Computed contacts and mutational steps for a three-helix minibinder on a bacterial DNA-binding protein

The binder covers a largely greasy surface of the target, built from several helices and the loops between them and edged with charged side chains. The target is a DNA-binding protein from Bacteria, and the sequence shown may be one domain of it. The binder is a 94-residue minibinder of three helices, with a long acidic loop between the first two. Structures were modelled, and each verdict on whether a mutation strengthened, weakened or kept binding was likewise computed, not measured.

Target sequence: MAGEVTDVEGMLKDSSFGVYIPQEIDVKAIRAKLGMTQPEFAGRFGFSVKTLRHWEQKQRVPEGPTRAYLLVIDRDPDAVQRALGSAA
Starting binder sequence: GKKLSSSELRKELELMALAIKAGKMLLKAVKKKDDDDDDDDDDEEEDLGQFINIVNIFFKVVYNAITSPRLKKVFEREFKEVKEEVKKALKKLQ

Predicted starting complex, target first:
């Protein structure tokens, strides 16, 4: 019932606005799509290799904000890499 | 303008919403640690420090992607609110 795009603050405060984060994220598929090894992916995106390995072996699932981050990596990896890689 | 480029606006809103949601997930993780503290850090170190770092990276990515000055201002304010809630919850753990 918000007026189209004029109530941006209300839209953002409603955490269900237009975005869905799957309960399962196929981390191995994301990494394979990018053609990276586990150490490369972990180093590039700020993960520990141990954690990444546990996710891919299904011994753990990504939790909290990490799931949302992985989703953005999957959808727009260039944007993420530019923000991180342009620190030089 | 109130009807500027709604598809582009939608894309930017979705990125902003994802970042805000990530911050709220961090808040939930902090509260879970307060409520159930036995098991969540012994063998896996996706700990609160790593979550905080990830959320800060996420903010930077989204902030740089937003082209609308109005949306940047809204995003900064909404994200700041989430950060203050996280900070408050972290102090409760101490």

In the starting model, binder helix 1 laid L9, L13, M16, A17, L18 and M25 against target residues V5, V8, L12, F17, V19, I21, G64 and P65. Binder helix 2 set I54, I57, F58 and V61 against target F47, Y69, V72, V80, A83 and L84. Polar contacts lay at the rim: binder E44 paired with target R60, and binder R77 with target E9. This design was the first baseline; each step changed two binder residues at once.

The first step combined E14K and V74Y. On the binder, E14 (helix 1) touched target V19, and V74 (helix 3) touched target V8 and E9. Applied to this binder, E14K with V74Y was predicted to be neutral for binding the target, so the baseline stayed. K14 moved to target F17, while Y74 kept V8 and E9 and added L12. Tyrosine's larger ring probably allowed the wider contact, without a predicted gain.

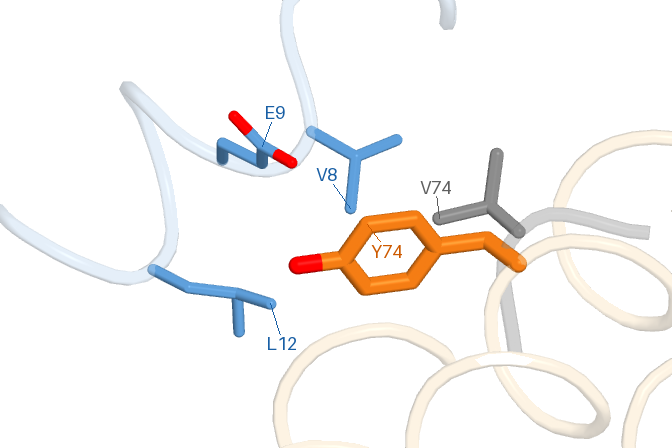
Close-up of V74Y on the binder, with the old side chain in gray, the new one in orange and target residues V8, E9 and L12 in blue. The close-ups each come from a single predicted structure, whose polar contacts are dashed; some don't hold up in repeat predictions, and the text doesn't count them.

The next step paired E44H with R70G. Binder E44, in the acidic loop, formed a salt bridge with target R60; binder R70, at the start of helix 3, had only marginal contact with target V5 and T6. E44H with R70G was computed to be neutral for binding, and the baseline was kept. H44 replaced the salt bridge with a hydrogen bond to R60, and G70 made no lasting contact. Retaining a polar partner for R60 may explain the tolerance.

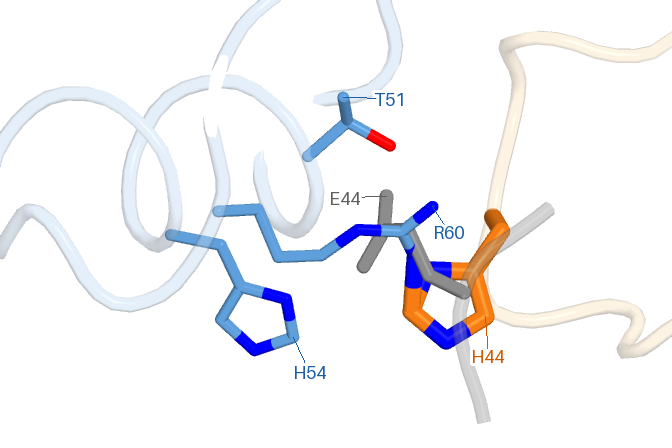
Close-up of E44H on the binder, with target residues T51, H54 and R60.

M25Q and K32R came next. Binder M25, late in helix 1, rested on target I21, G64 and P65, while K32 had no lasting target contact. Bottom line on M25Q with K32R: binding was predicted to be unaffected, and neither mutation was carried forward. Q25 kept G64 and P65 but gave up I21, and R32 still touched nothing steadily. Glutamine is similar in length to methionine, which may be why most of the contact survived.

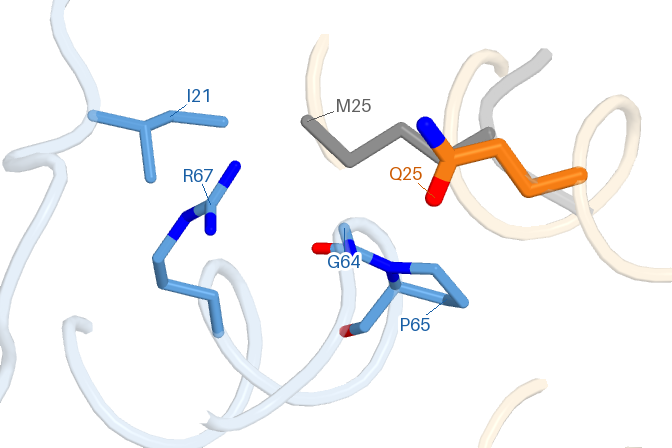
Close-up of M25Q on the binder, with target residues I21, G64, P65 and R67.

A22S was then tried with E46Q. Binder A22 (helix 1) sat against target P65, and binder E46 (loop) against target W55. The binding call for A22S with E46Q was a predicted tie with the baseline, which stayed in place. S22 held its contact with P65, whereas Q46 had no steady partner. Serine is nearly as small as alanine, which probably let it fit the same space.

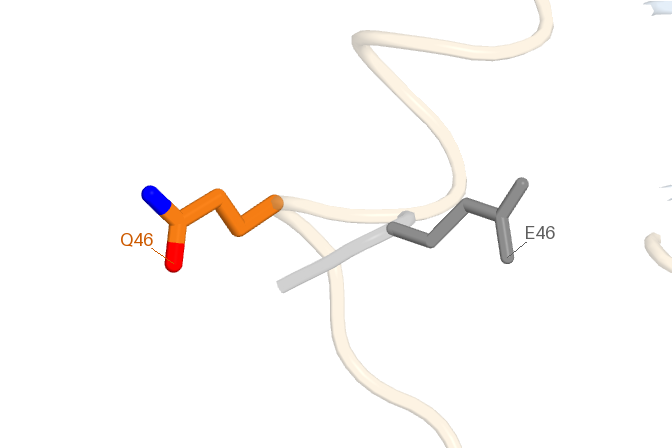
Close-up of E46Q, with the old binder laid onto the new pose and no target residue close enough to be drawn.

The following step returned to E14K, now with D43E. Binder E14 touched target V19, and loop residue D43 lay only at the fringe of target K50, H54 and R60. With E14K and D43E, the binder was predicted to hold the target just as firmly, and the baseline did not change. K14 made only light contact with F17, G18 and V19, and E43 found no steady partner. The contacts thinned without a predicted cost, suggesting that neither was critical here.

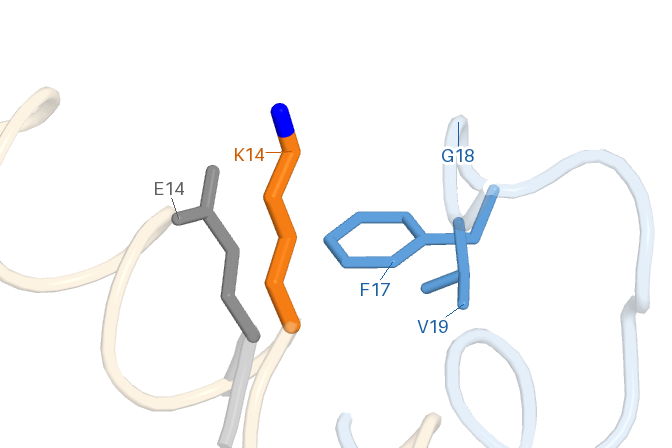
Close-up of E14K on the binder, with target residues F17, G18 and V19.

A22F and E78I followed. Binder A22 touched target P65; binder E78, on helix 3, lay against target K13 but also close to the like-charged E9. Basically, A22F with E78I was predicted to push binding downward, and the pair was dropped. The new pose was too uncertain to read contacts from. Phenylalanine is much bulkier than alanine and may have crowded helix 1, but the two effects were not separated.

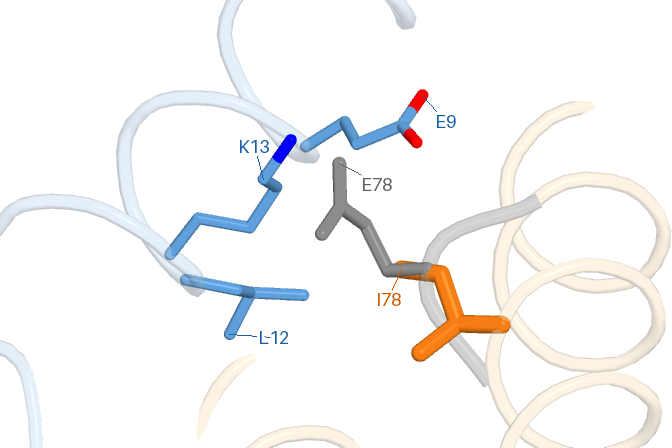
Close-up of E78I on the binder, with target residues E9, L12 and K13.

K2Q and I57M were tested together. Binder K2, near the chain start, had no steady target contact, and binder I57, on helix 2, touched target Y69 and L84. Applied to this binder, K2Q with I57M was predicted to be neutral for binding the target, leaving the baseline as it was. Q2 stayed free, and M57 kept L84 but not Y69. Both isoleucine and methionine are hydrophobic, which probably preserved enough of the contact.

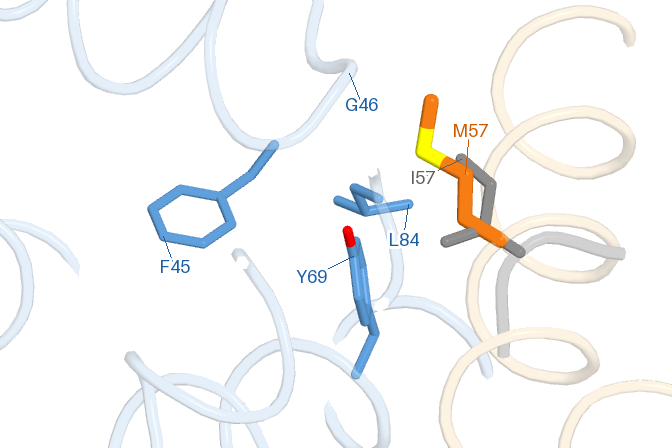
Close-up of I57M on the binder, with target residues F45, G46, Y69 and L84.

Next, D43E was combined with V74N. Binder D43 had slight contact with target K50, H54 and R60, and binder V74 touched target V8 and E9. D43E with V74N was predicted to be neutral for binding, and the baseline was retained. E43 now formed a salt bridge with R60, while N74 was left with a faint contact to V8. The new charge pair may have offset the lost helix 3 contact.

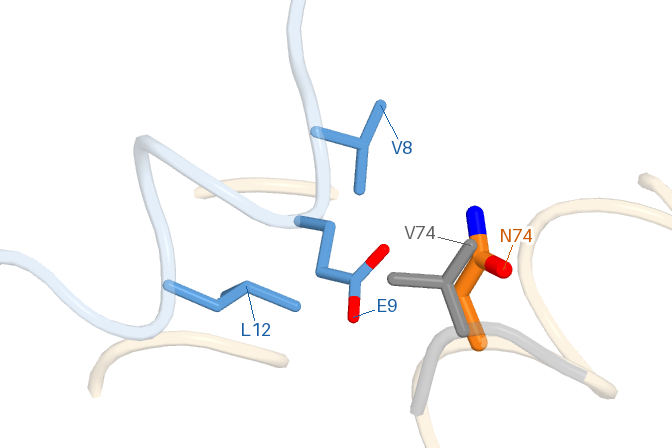
Close-up of V74N on the binder, with target residues V8, E9 and L12.

L9K and E14K, both on helix 1, made up the next step. Binder L9 touched target V5, and binder E14 touched target V19. Bottom line on L9K with E14K: predicted binding was unaffected, and the baseline stayed. K9 lost its steady contact, K14 kept V19, and A17 let go of target F17. Elsewhere, binder R70 gained a salt bridge with target E4, an opposite-charge pairing that may have compensated.

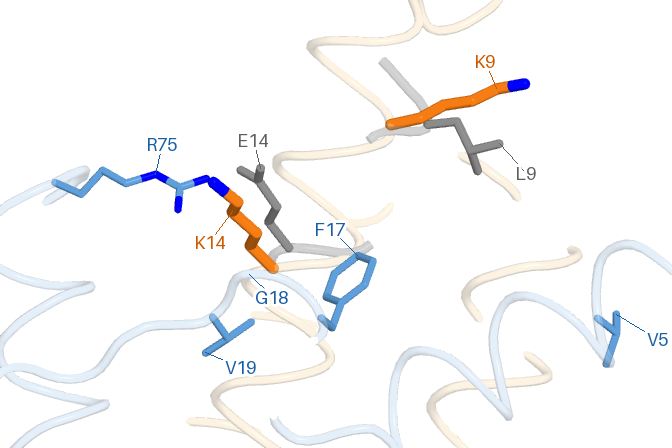
Close-up of L9K and E14K on the binder, with target residues V5, F17, G18, V19 and R75.

L26H was then paired with E46K. Binder L26 (helix 1) only grazed target P65, while binder E46 rested on target W55. The binding call for L26H with E46K was a large predicted loss against the baseline, and both were discarded. No reliable pose was available, so contacts cannot explain the drop. One possible factor is that K46 brought positive charge toward a region containing target K50 and R60.

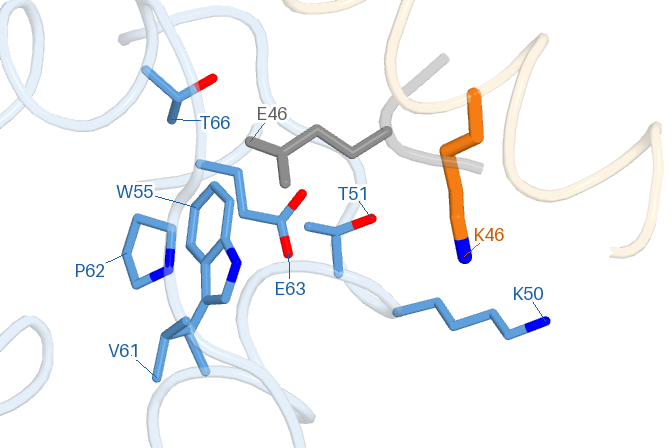
Close-up of E46K, laid onto the earlier design's pose, with target residues K50, T51, W55, V61, P62, E63 and T66.

E14Y and A22N came next, again at the binder's helix 1 contacts with target V19 and P65, respectively. With E14Y and A22N, the binder was predicted to hold the target less firmly, and the baseline was kept. The modelled pose was not trustworthy enough to assign new contacts. Both replacements are larger than residues tolerated earlier at one or both sites, so crowding is possible, but the responsible mutation remains unknown.

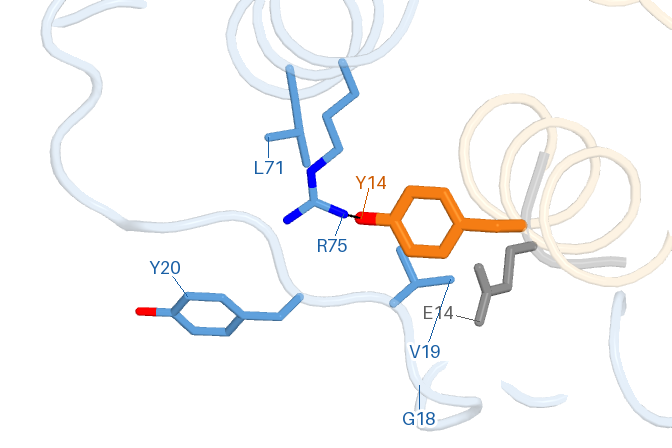
Close-up of E14Y on the binder, with target residues G18, V19, Y20, L71 and R75.

L9Q and M16D were made together on helix 1. Binder L9 touched target V5, and binder M16 touched target L12. Basically, L9Q with M16D was predicted to push binding far downward, so neither was carried forward. The pose was again unreliable. Replacing two hydrophobic side chains with polar ones at once may have cost too much greasy contact; L9K had been tolerated in another pairing, so losing L9 alone need not be damaging.

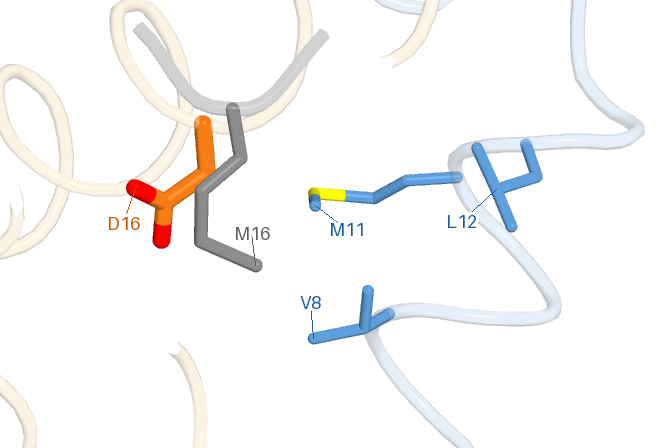
Close-up of M16D on the binder, with target residues V8, M11 and L12.

The next step joined K21Q, on helix 1, to F51Q, at the start of helix 2. Binder K21 touched target I21, and binder F51 touched target E63. Applied to this binder, K21Q with F51Q was predicted to be strongly beneficial for binding the target, and the pair became the new baseline. Both glutamines kept their predecessors' contacts, and binder D42 gained a hydrogen bond from its backbone to target R60. Glutamine may suit polar E63 better than phenylalanine, but the contacts do not account for so large a gain or divide the credit.

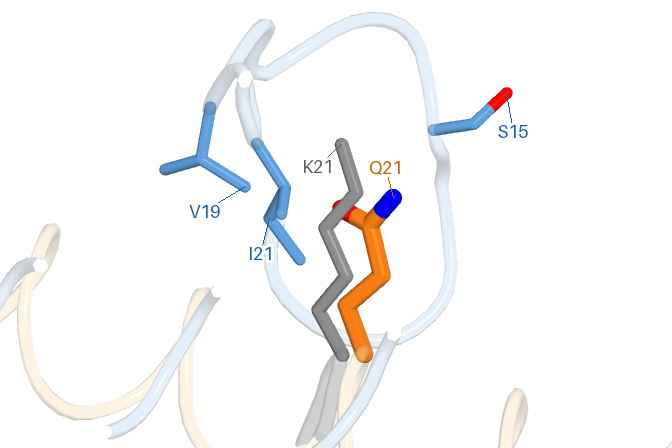
Close-up of K21Q on the binder, with target residues S15, V19 and I21.

On that baseline, K3N was combined with F58T. Binder K3 had no steady target contact, while binder F58, on helix 2, covered target A68, Y69 and V72. K3N with F58T was predicted to be highly favorable for binding, and both were carried forward. N3 came near target E4, and T58 kept only light contact with Y69 and V72. Binder E14 now formed a salt bridge with target R75, E46 reached W55, and L13 reached M11, though D42 lost its hydrogen bond. The smaller threonine may have let the helices settle closer, but the mutations were not tested apart.

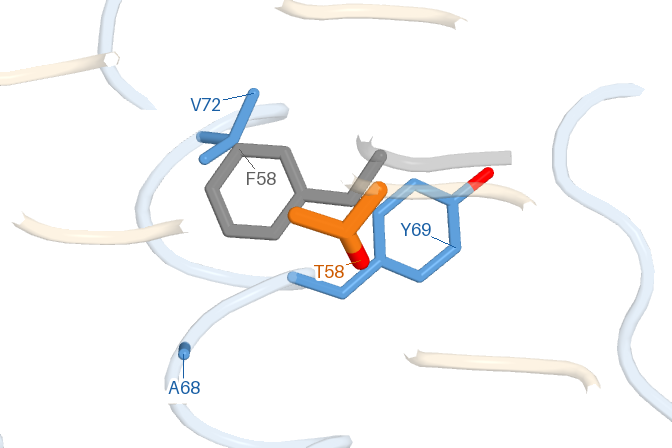
Close-up of F58T on the binder, with target residues A68, Y69 and V72.

N3H and E46Y were tried next. Binder N3 made slight contact with target E4; binder E46 now touched W55, E63 and T66, with hydrogen bonds to T66 and to the backbone of E63. Bottom line on N3H with E46Y: predicted binding was poorer, and the baseline stood. H3 lost its contact and Y46 kept only E63. Binder Q51 gained a hydrogen bond to T66, but binder E45 lost its contact with H54. Lost polar contacts around the loop are a likely cause.

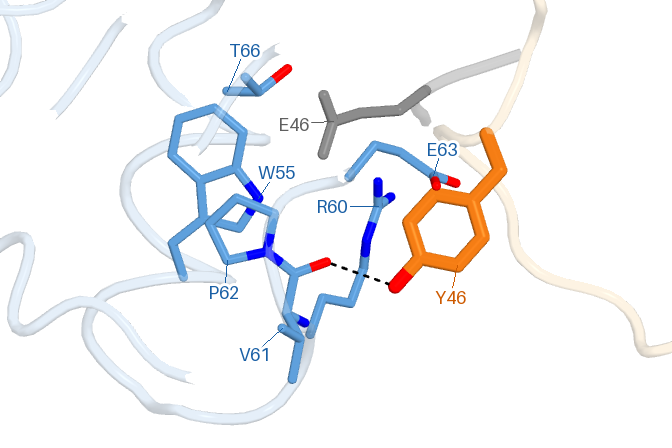
Close-up of E46Y on the binder, with target residues W55, R60, V61, P62, E63 and T66.

I57K was then combined with N64D, both on helix 2. Binder I57 touched target Y69, and binder N64 touched target A83. The binding call for I57K with N64D was predicted to be level with the baseline, which was kept. K57 touched both Y69 and L84, D64 stayed on A83, and binder L13 lost M11. Lysine's long carbon chain probably preserved the greasy contact.

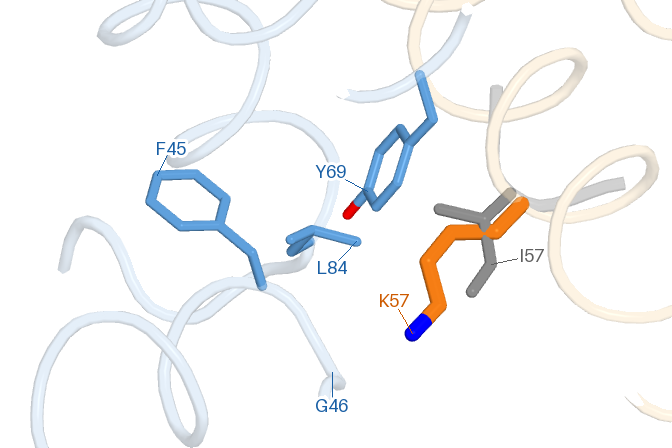
Close-up of I57K on the binder, with target residues F45, G46, Y69 and L84.

The same I57K was next paired with D47N. Binder D47, in the loop, had no steady contact, and I57 again began on target Y69. With D47N and I57K, the binder was predicted to hold the target just as firmly, so the baseline remained. N47 stayed free. K57 touched Y69 and L84 and added a hydrogen bond to the backbone of target F45, yet this extra polar contact brought no predicted gain.

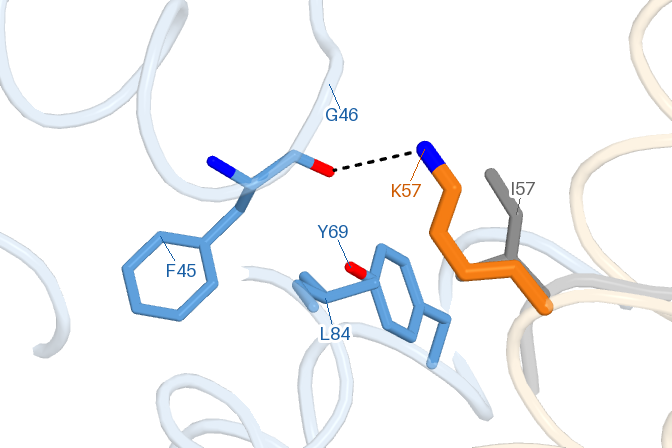
Close-up of I57K on the binder, in the pairing with D47N, with target residues F45, G46, Y69 and L84.

R10F and M16E followed on helix 1. Binder R10 had no steady target contact, and binder M16 touched target L12. Basically, R10F with M16E was predicted to push binding nowhere, and the baseline did not change. F10 gained target F17, while E16 kept only a trace of L12. The new aromatic contact may have made up for the weakened one.

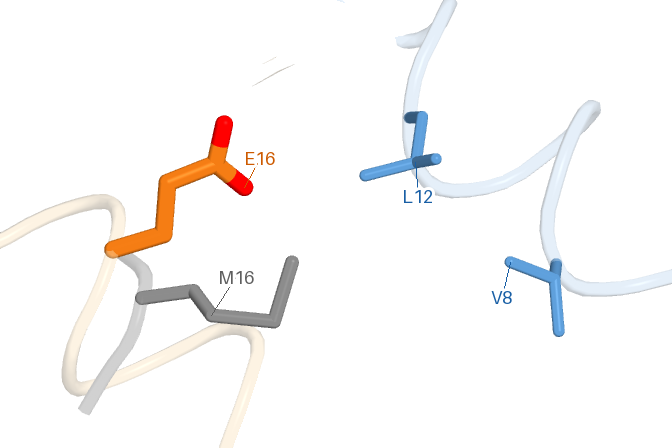
Close-up of M16E on the binder, with target residues V8 and L12.

Another step joined E14L to T58W. Binder E14 touched target V19 and R75 and formed a salt bridge with R75; binder T58 lay lightly near Y69 and V72. Applied to this binder, E14L with T58W was predicted to be severely detrimental to binding the target, and the baseline was retained. No dependable pose emerged. Leucine cannot form the salt bridge, and tryptophan is far bulkier than threonine; either change, or both, could be responsible.

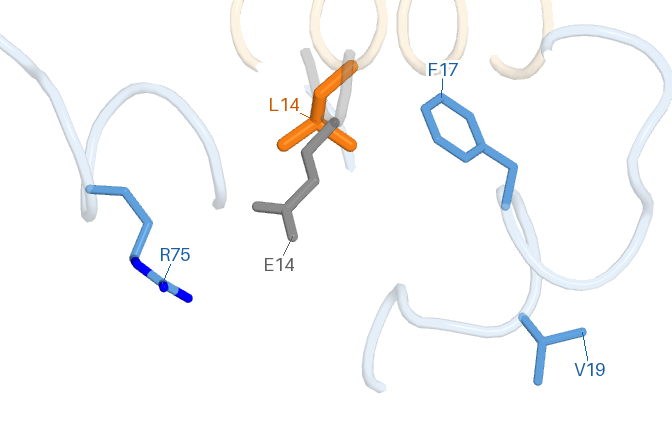
Close-up of E14L on the binder, with target residues F17, V19 and R75.

The best design overall was therefore the baseline carrying K3N, K21Q, F51Q and F58T, predicted to bind far better than the starting design.

Final binder sequence: GKNLSSSELRKELELMALAIQAGKMLLKAVKKKDDDDDDDDDDEEEDLGQQINIVNITFKVVYNAITSPRLKKVFEREFKEVKEEVKKALKKLQ

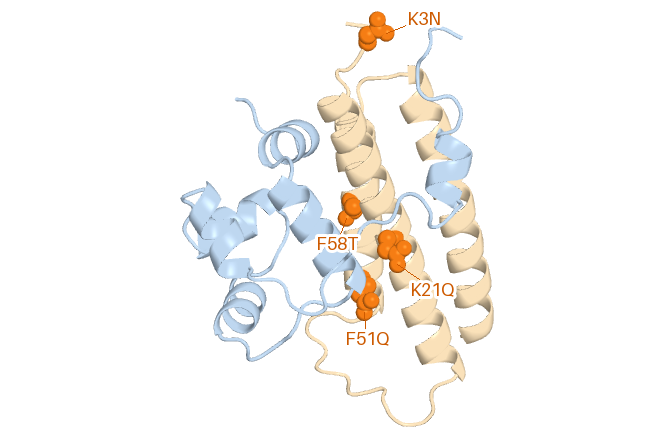
The whole final complex, with the target in pale blue, the binder in pale orange and the side chains that differ from the start as orange spheres.

Overall, the predictions favor a binder that lays a hydrophobic helix 1 along this target: L13, M16, A17, L18 and M25 against V8, L12, F17, V19, I21 and P65. Helix 2 adds I54, I57 and V61 against F47, Y69, V80, A83 and L84. Some of these positions are forgiving: position 57 accepted methionine or lysine, and M25Q was tolerated in its pairing. Position 22, facing P65, appears to want a small side chain; serine was accepted, while phenylalanine and asparagine appeared only in weakened pairs.

At the rim, the predictions favor acidic loop residues near target R60 and H54, and a glutamate at position 46 that can reach W55, E63 and T66. E46Q was neutral on the starting design, but lysine and tyrosine there came with losses. Glutamate at position 14 can pair with target R75, although lysine was tolerated before that salt bridge appeared. Glutamine at positions 21 and 51, and threonine at 58, belong to the improved pairs, with their separate shares unknown. The patterns to avoid are bulky residues at positions 22 and 58, and removing several hydrophobic contacts from helix 1 at once; because mutations were always paired, these remain cautions, not proven rules.